# Minibinder replacements against a glyoxalase-like domain

The target was a glyoxalase-like domain-containing protein from Alphaproteobacteria.

Target sequence: MTHKARISVVCIDCQTEDLSEATAFWSAALGKDAKIDERGKYTQFDGHRGHPKVLLQAVDHAPRVHLDIETDDREAECARLTALGAREVERLRGWIVMEAPTGHRFCLVGPQGDDWPGDAARFEGETGR

Starting binder sequence: MLEREDINKYVEFYYEKFQDDFLDYLDDDEGGASELLEEFLDELDLDPDEEDKEELLEEFEELFREGGSPMMIKVFIREIVEFAIEEQEQ

Structure prediction before any mutation:
Amino acid sequence: MTHKARISVVCIDCQTEDLSEATAFWSAALGKDAKIDERGKYTQFDGHRGHPKVLLQAVDHAPRVHLDIETDDREAECARLTALGAREVERLRGWIVMEAPTGHRFCLVGPQGDDWPGDAARFEGETGR
Amino acid sequence: MLEREDINKYVEFYYEKFQDDFLDYLDDDEGGASELLEEFLDELDLDPDEEDKEELLEEFEELFREGGSPMMIKVFIREIVEFAIEEQEQ
């Protein structure tokens, strides 16, 4: 048996109280229009089919990146990534929060995009590497 | 009523419908998560059992702890719309 997974969101944590400058830079760098939410907490960029969505988040801690990973079998992918050295941080009904051995957090979520599975990687059952 | 092939439309519709409520909740009242969740469940004519409600509320509170990411709000909405579709299919 097999399952699929891919990165669906890359969130860029920006150490700032005001996303205007970060949004201007990343909009120009990515060549994409963007919207800052009404709270000023997140910037969303226009989507491009087959590519991860990019978010900016205003944070008060040092800059980081965190990810969402889409999968059609959260249990199998969680087990696979745990065998590779990740750990489960929190298990919720609809997603699993994990931490990579590199110290980066990510969420395992169900398929979200219209283009699923796209070019998602395929993994074998048991210990797929 | 709800058609599985239209699920992405429902997610976008309910996200836009409840986005302002999420923003108001984060700014004004941290104690209203249960009320907002009940409003969303009622909108979809869902009456989950107590265990399912507790699990959904746990997810809802996690969203606010993490600052209400637009993408994770949509993940949550999709879960509930799928639940509603599954209830219709039974």

All structures and effects on binding described here were computed, and none was measured.

## The target loop around R93

The first design, E59Y+E79I, was a far poorer predicted binder than the start and was dropped. Binder E59, in helix 3, had hydrogen-bonded to the backbone of target R93 and G94, while binder E79, in helix 4, had formed a salt bridge with R93. Neither new side chain could accept such a charge pairing, which may explain why no reliable binding arrangement emerged.

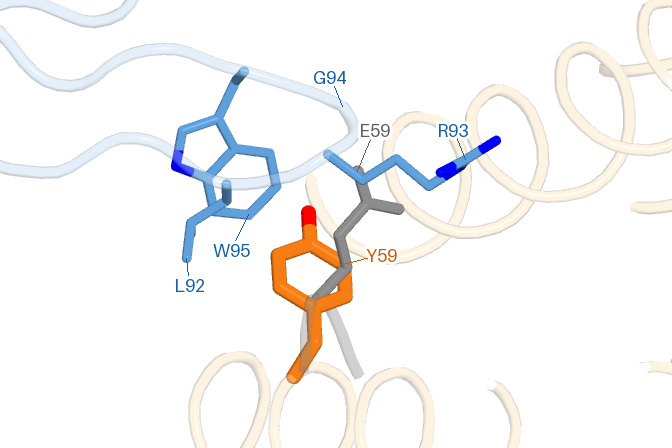
E59Y beside target L92, R93, G94 and W95, with the old side chain in gray, the new one in orange and target residues in blue. Each close-up shows one of several predicted models, with close polar atoms joined by dashes; some don't hold up in repeat predictions, and the text doesn't count them.

E59L+G67Y, also made from the start, was predicted to bind much more weakly and was discarded. Again the model could not place the binder with confidence. Leucine cannot make the hydrogen bonds of binder E59, and tyrosine added bulk to a binder loop that had only grazed target K41 and Y42. Either could have been responsible.

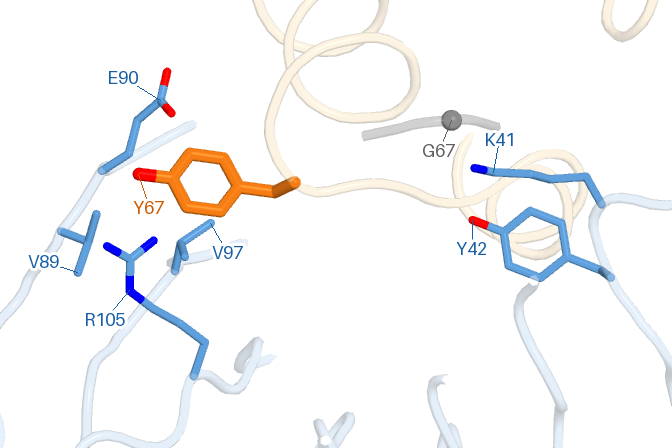
G67Y laid onto the earlier design's pose, near target K41, Y42, V89, E90, V97 and R105.

## The target's strands and the surface around W95

With L26E+M71F, the modelled interaction got stronger, and this became the best design so far. In helix 4, binder M71 had rested on target V9, K53 and L55; phenylalanine instead covered S8, V9, D68, V109 and Q112. A broad, rigid ring plausibly suited this largely strand-built surface. The replacement at binder position 26 gave up packing on target R39 and made no lasting contact, so the ring was the likelier contributor.

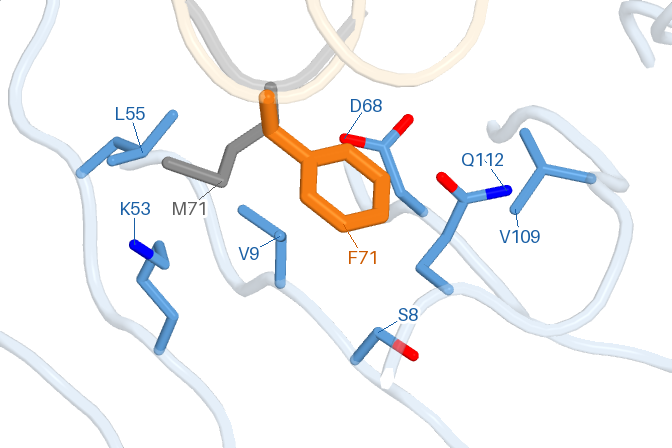
M71F among target S8, V9, K53, L55, D68, V109 and Q112.

G68A+V81I gave a poorer predicted binder than the best design so far and was not kept. Binder A68 gained a backbone hydrogen bond to target Y42, which glycine had hardly touched, and position 81 stayed off the target. The contacts did not explain the loss; the binder loop may have needed glycine's flexibility.

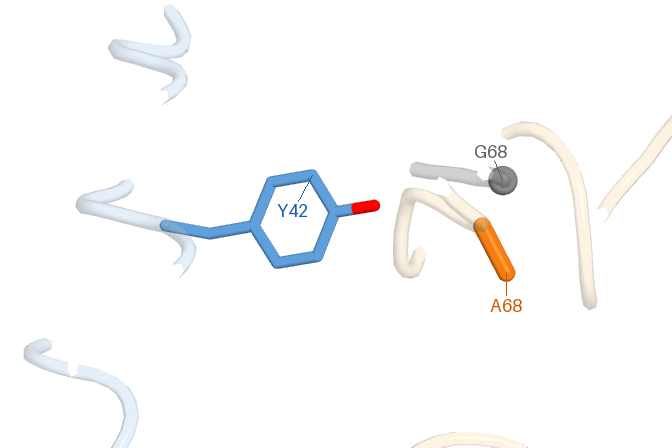
G68A next to target Y42.

The design carrying L23E+D28E+E62Y was predicted to bind more tightly and took over as the best design so far. Binder E62, in helix 3, had sat near the like charge of target E90 while touching L92. Tyrosine removed that repulsion and spread across target E90, L92, W95 and V97, and binder R65 now formed a salt bridge with E90. This probably mattered most, since binder E28 made no stable contact and E23 lay near the like charge of target D37.

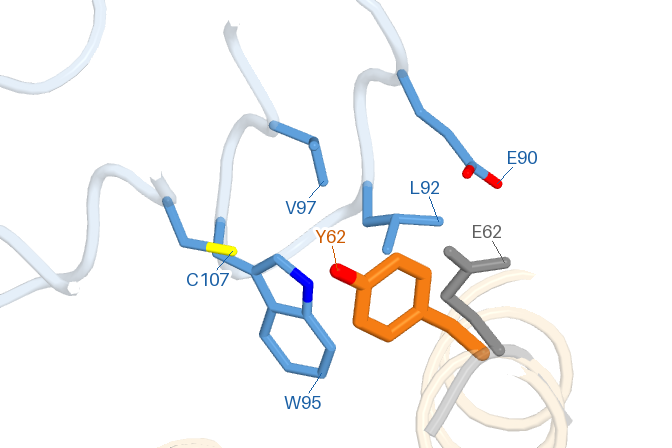
E62Y with target E90, L92, W95, V97 and C107.

G31E+F76L strengthened the modelled interaction and was carried forward as the best design so far. Binder L76 lay against target W95, as phenylalanine had, and position 31 remained off the target. Elsewhere, the backbone of binder G68 gained a hydrogen bond to target R39, and binder E23 no longer sat near target D37. The replaced residues' own contacts did not explain the gain, which may have come from a small shift in fit.

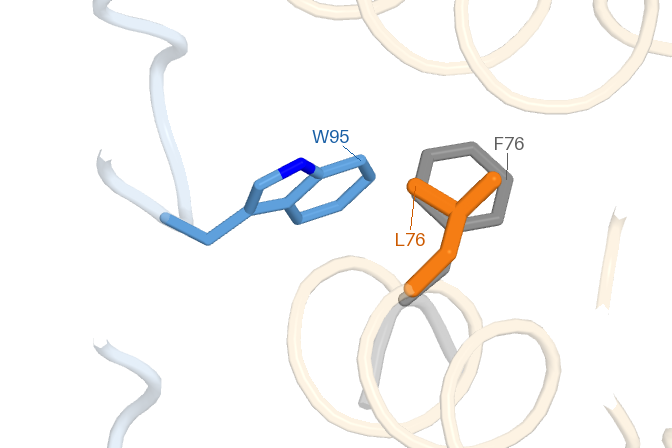
F76L against target W95.

## Binder helices 3 and 4 and their neighbors

Q19L+F71I made a far poorer predicted binder than the best design so far and was set aside. Of the target surface that binder F71 had covered, isoleucine kept only V9, and binder L76 lost its packing on target W95. Position 19 only brushed target R39 before and after. This suggested that a hydrophobic side chain at 71 was not enough without the ring's reach.

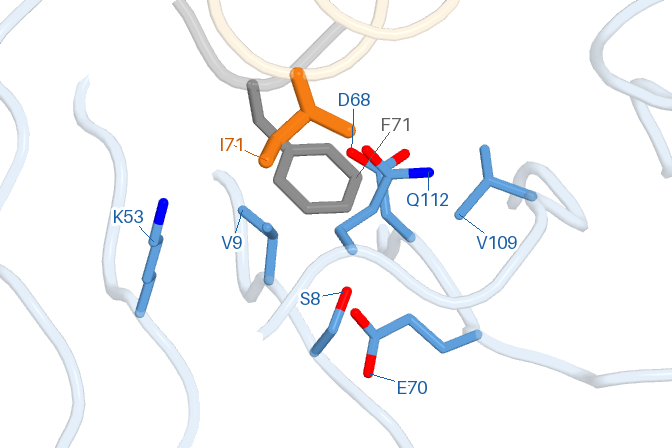
F71I with target S8, V9, K53, D68, E70, V109 and Q112.

The modelled interaction became much weaker with Y62R+P70M, which was not adopted. Binder R62 formed a salt bridge with target E90 but no longer reached W95 or V97. At the start of helix 4, methionine traded proline's packing on target Y42 for Q44 and removed a backbone constraint. The new charge pair apparently could not make up for these combined losses.

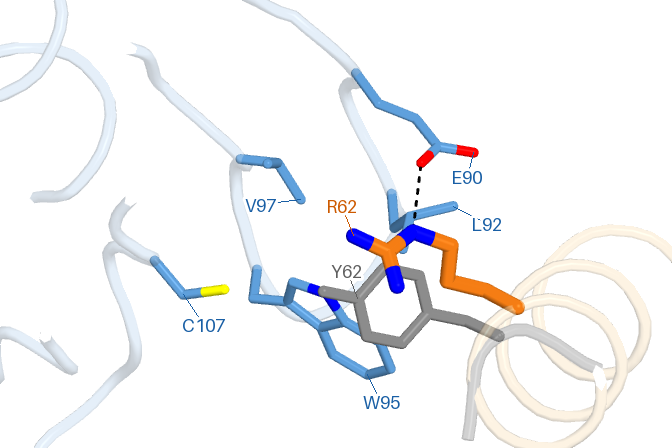
Y62R near target E90, L92, W95, V97 and C107.

D29N+Y62I was predicted to bind more weakly and was left behind. Binder position 29 made no regular target contact in either form, which pointed to position 62. There, isoleucine touched only target L92. Binder R65 also lost its salt bridge with target E90, and binder E58 came close to that like charge, so the tyrosine may have helped to position its neighbors.

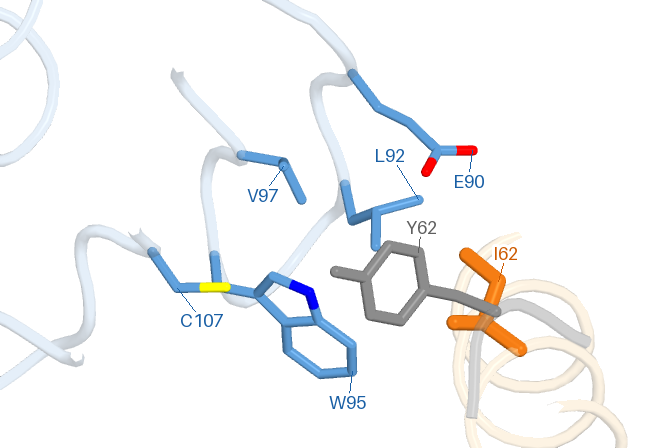
Y62I beside target E90, L92, W95, V97 and C107.

G67M+E79Y was a much poorer predicted binder and was dropped. Binder M67 gained packing on target R39 and K41, and Y79 lay against target R93 and G94, but the salt bridge from position 79 was gone. So was the one between binder R65 and target E90. The added packing seemed a poor exchange for paired charges, although the roles of the two replacements could not be separated.

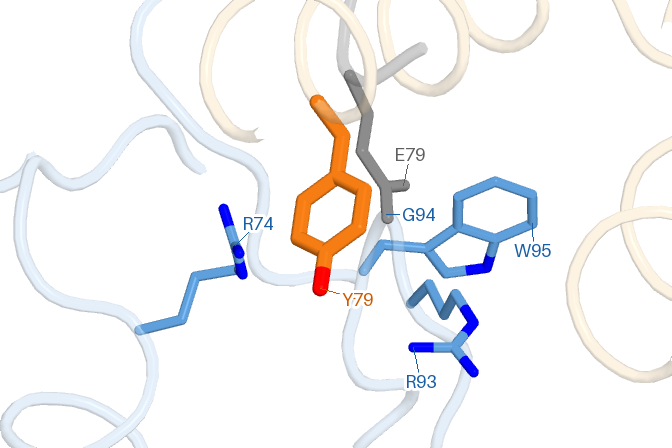
E79Y with target R74, R93, G94 and W95.

With F22L+F71A, the modelled interaction got weaker, and the best design so far stood. Binder position 22 lost only a glancing contact with target R39. Alanine at 71 scarcely reached target V9, L55 and D68, so the loss of the ring's packing was the likely cause. The contacts did not explain why this design suffered less than the one containing F71I.

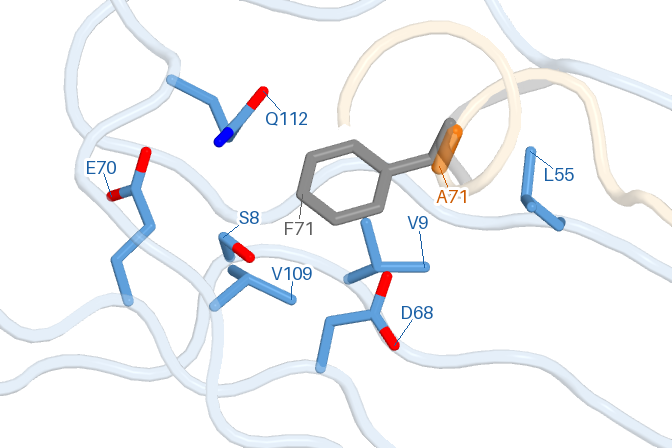
F71A facing target S8, V9, L55, D68, E70, V109 and Q112.

The design with E26I+Y62I+F71H was predicted to bind far more weakly and was discarded. Binder E26, which by then formed a salt bridge with target K41, gave way to an isoleucine resting on R39. Binder I62 again reached only target L92. Histidine at 71 touched target V9 and hydrogen-bonded to D68, but its smaller, polar ring missed S8, V109 and Q112. All three changes could have contributed.

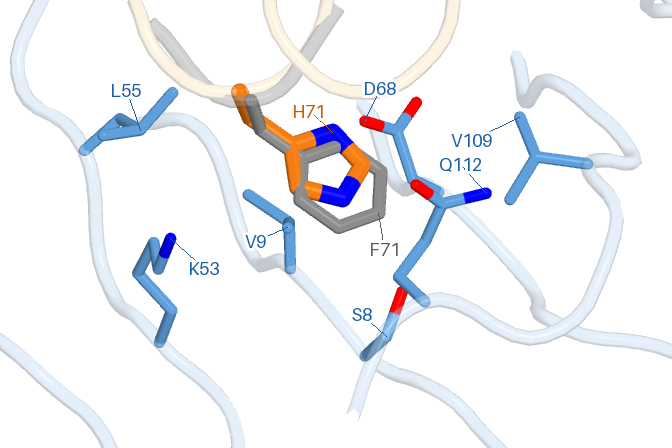
F71H among target S8, V9, K53, L55, D68, V109 and Q112.

## The target's loops and the region around Y42

Y25I+D52E+E59A weakened the modelled interaction and was not retained. Binder A59 still touched target W95 but could not hydrogen-bond to the backbone of R93 and G94. At binder position 52, the longer glutamate lost aspartate's salt bridge with target R93, while position 25 stayed off the target. A looser hold on the R93 loop was the probable cause.

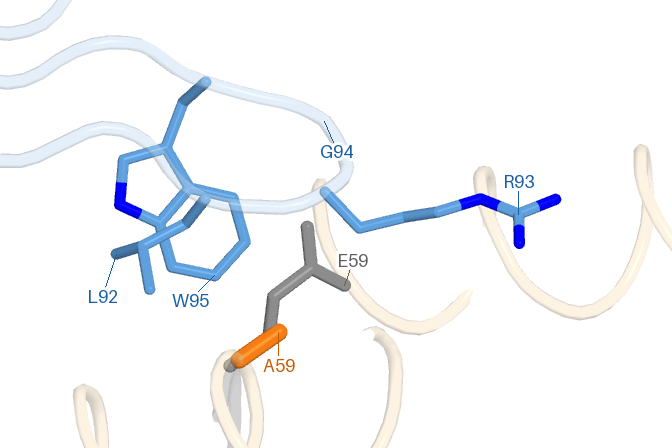
E59A beside target L92, R93, G94 and W95.

N8Q+D52E was predicted to bind about as tightly as the best design so far, which stayed in place. In helix 1, the replacement at binder position 8 lost a hydrogen bond to target D114, and binder E52 again gave up the salt bridge with target R93. Both contacts therefore looked dispensable, making E59A a likelier cause than D52E of the preceding design's decline.

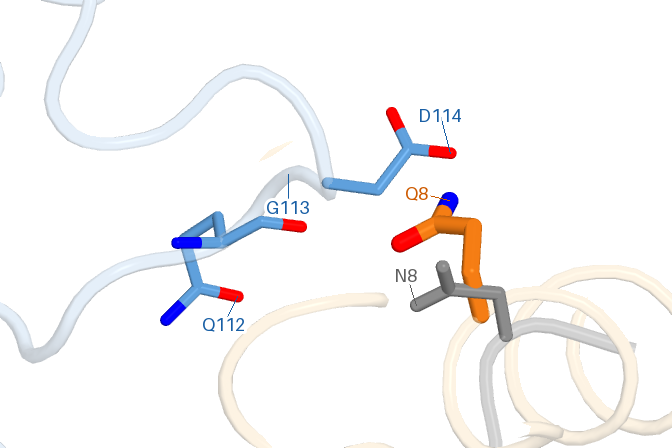
N8Q near target Q112, G113 and D114.

Y62M+G68M+E79Q produced a far poorer predicted binder and went no further. Binder M62 kept target L92 and W95 but missed E90 and V97, and binder M68 lost the backbone hydrogen bond to target R39. Glutamine at 79 resembled glutamate in shape but had no charge, and it only skimmed the target's R93 loop. With losses at three sites, no single replacement could be blamed.

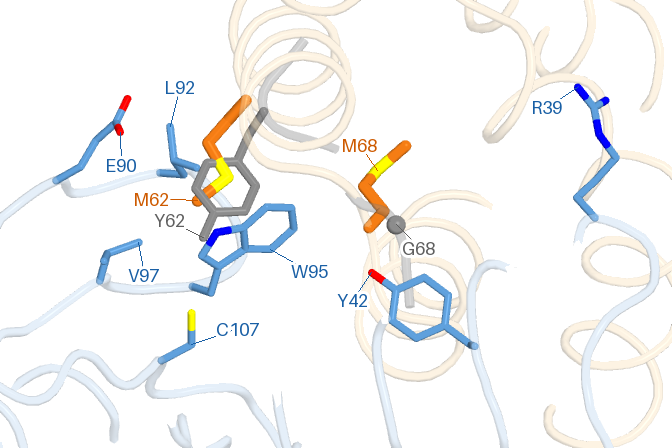
Y62M and G68M with target R39, Y42, E90, L92, W95, V97 and C107.

For G67I+P70R, the modelled interaction was much weaker, and the design was dropped. No dependable arrangement of the complex was found. Binder G67 had lightly touched target Y42, and P70 had packed against it. Replacing a flexible glycine and a rigid proline with bulky residues may have disturbed the turn leading into helix 4.

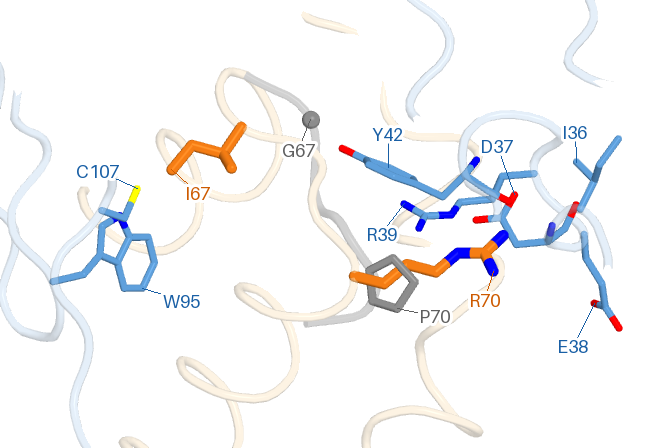
P70R and G67I laid onto the earlier design's pose, with target I36, D37, E38, R39, Y42, W95 and C107.

D20K+L56W left the modelled interaction essentially unchanged and was not carried forward. Binder K20 packed against target E38, removing the like-charge encounter of aspartate without forming a salt bridge. Binder W56 rested on target R93, as leucine had. Both positions appeared tolerant, unless their effects had cancelled.

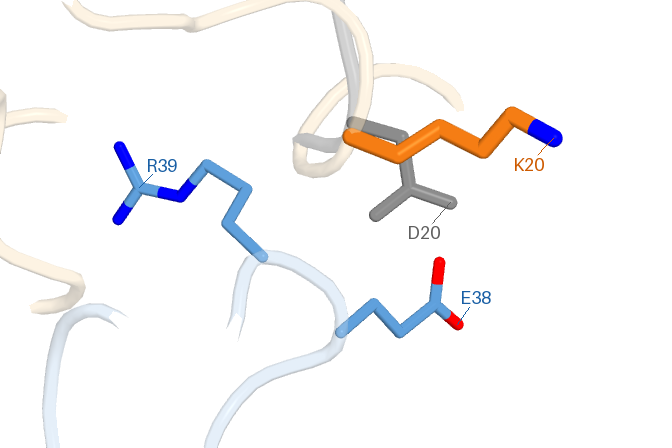
D20K beside target E38 and R39.

E59K+S69T was predicted to bind much more weakly and was not kept. Binder K59 still hydrogen-bonded to the backbone of target R93, but lost the bond to G94 and brought a positive charge toward the arginine. Binder T69 packed on target Y42 and L55, yet lacked serine's backbone hydrogen bond to Y42. The charge reversal was a plausible cause, though the loop change may have shared in it.

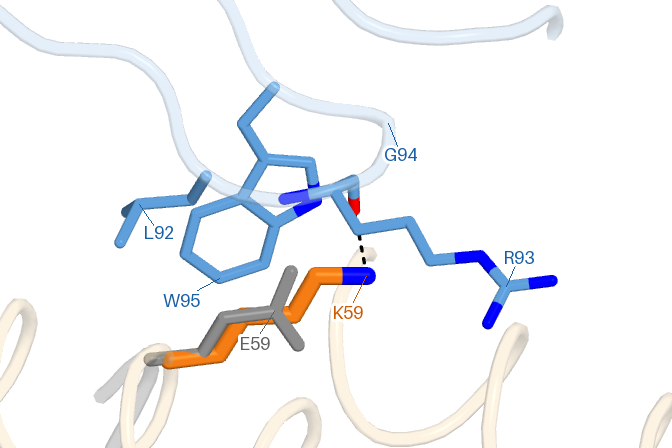
E59K with target L92, R93, G94 and W95.

## The whole interface

The best design overall combined L23E+L26E+D28E+G31E+E62Y+M71F+F76L. It was a far better predicted binder than the start, and its interface was modelled with confidence.

Final binder sequence: MLEREDINKYVEFYYEKFQDDFEDYEDEDEEGASELLEEFLDELDLDPDEEDKEELLEEFEYLFREGGSPFMIKVLIREIVEFAIEEQEQ

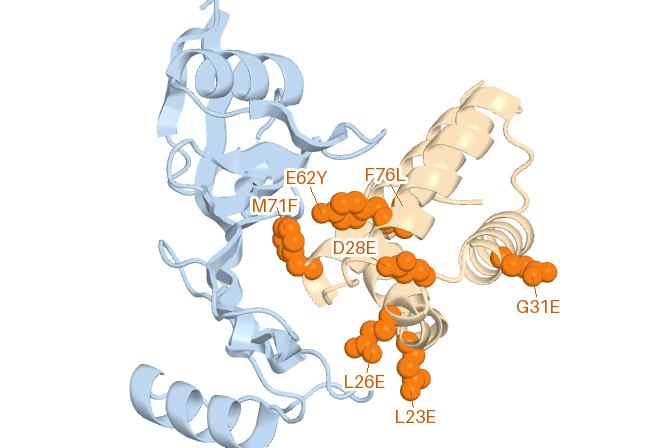
The final complex, with the target in pale blue, the binder in pale orange and side chains that differ from the start as orange spheres.

Every design changed several residues, so the preferences at individual positions remained inferences.

The predictions favored broad aromatic side chains at two binder positions: phenylalanine at 71, across target S8, V9, D68, V109 and Q112, and tyrosine at 62, across target E90, L92, W95 and V97. Binder L63, M72, V75 and L76 completed the nonpolar packing around target W95, with leucine sufficient at 76.

They also favored glutamates at binder positions 59 and 79, the first bonding to the backbone of target R93 and G94 and the second pairing with the R93 side chain. Binder E55 and R65 added salt bridges to target R93 and E90, respectively, though neither was varied. Near target R39 and Y42, the preferred binder segment remained G67, G68, S69 and P70. Binder positions 8, 20, 52 and 56 appeared more forgiving.

The changes to avoid, by these predictions, were exchanging the side chain at binder position 62 or 71 for one that covered less of the target, removing or reversing the negative charge at 59 or 79, and adding bulk to the turn before helix 4.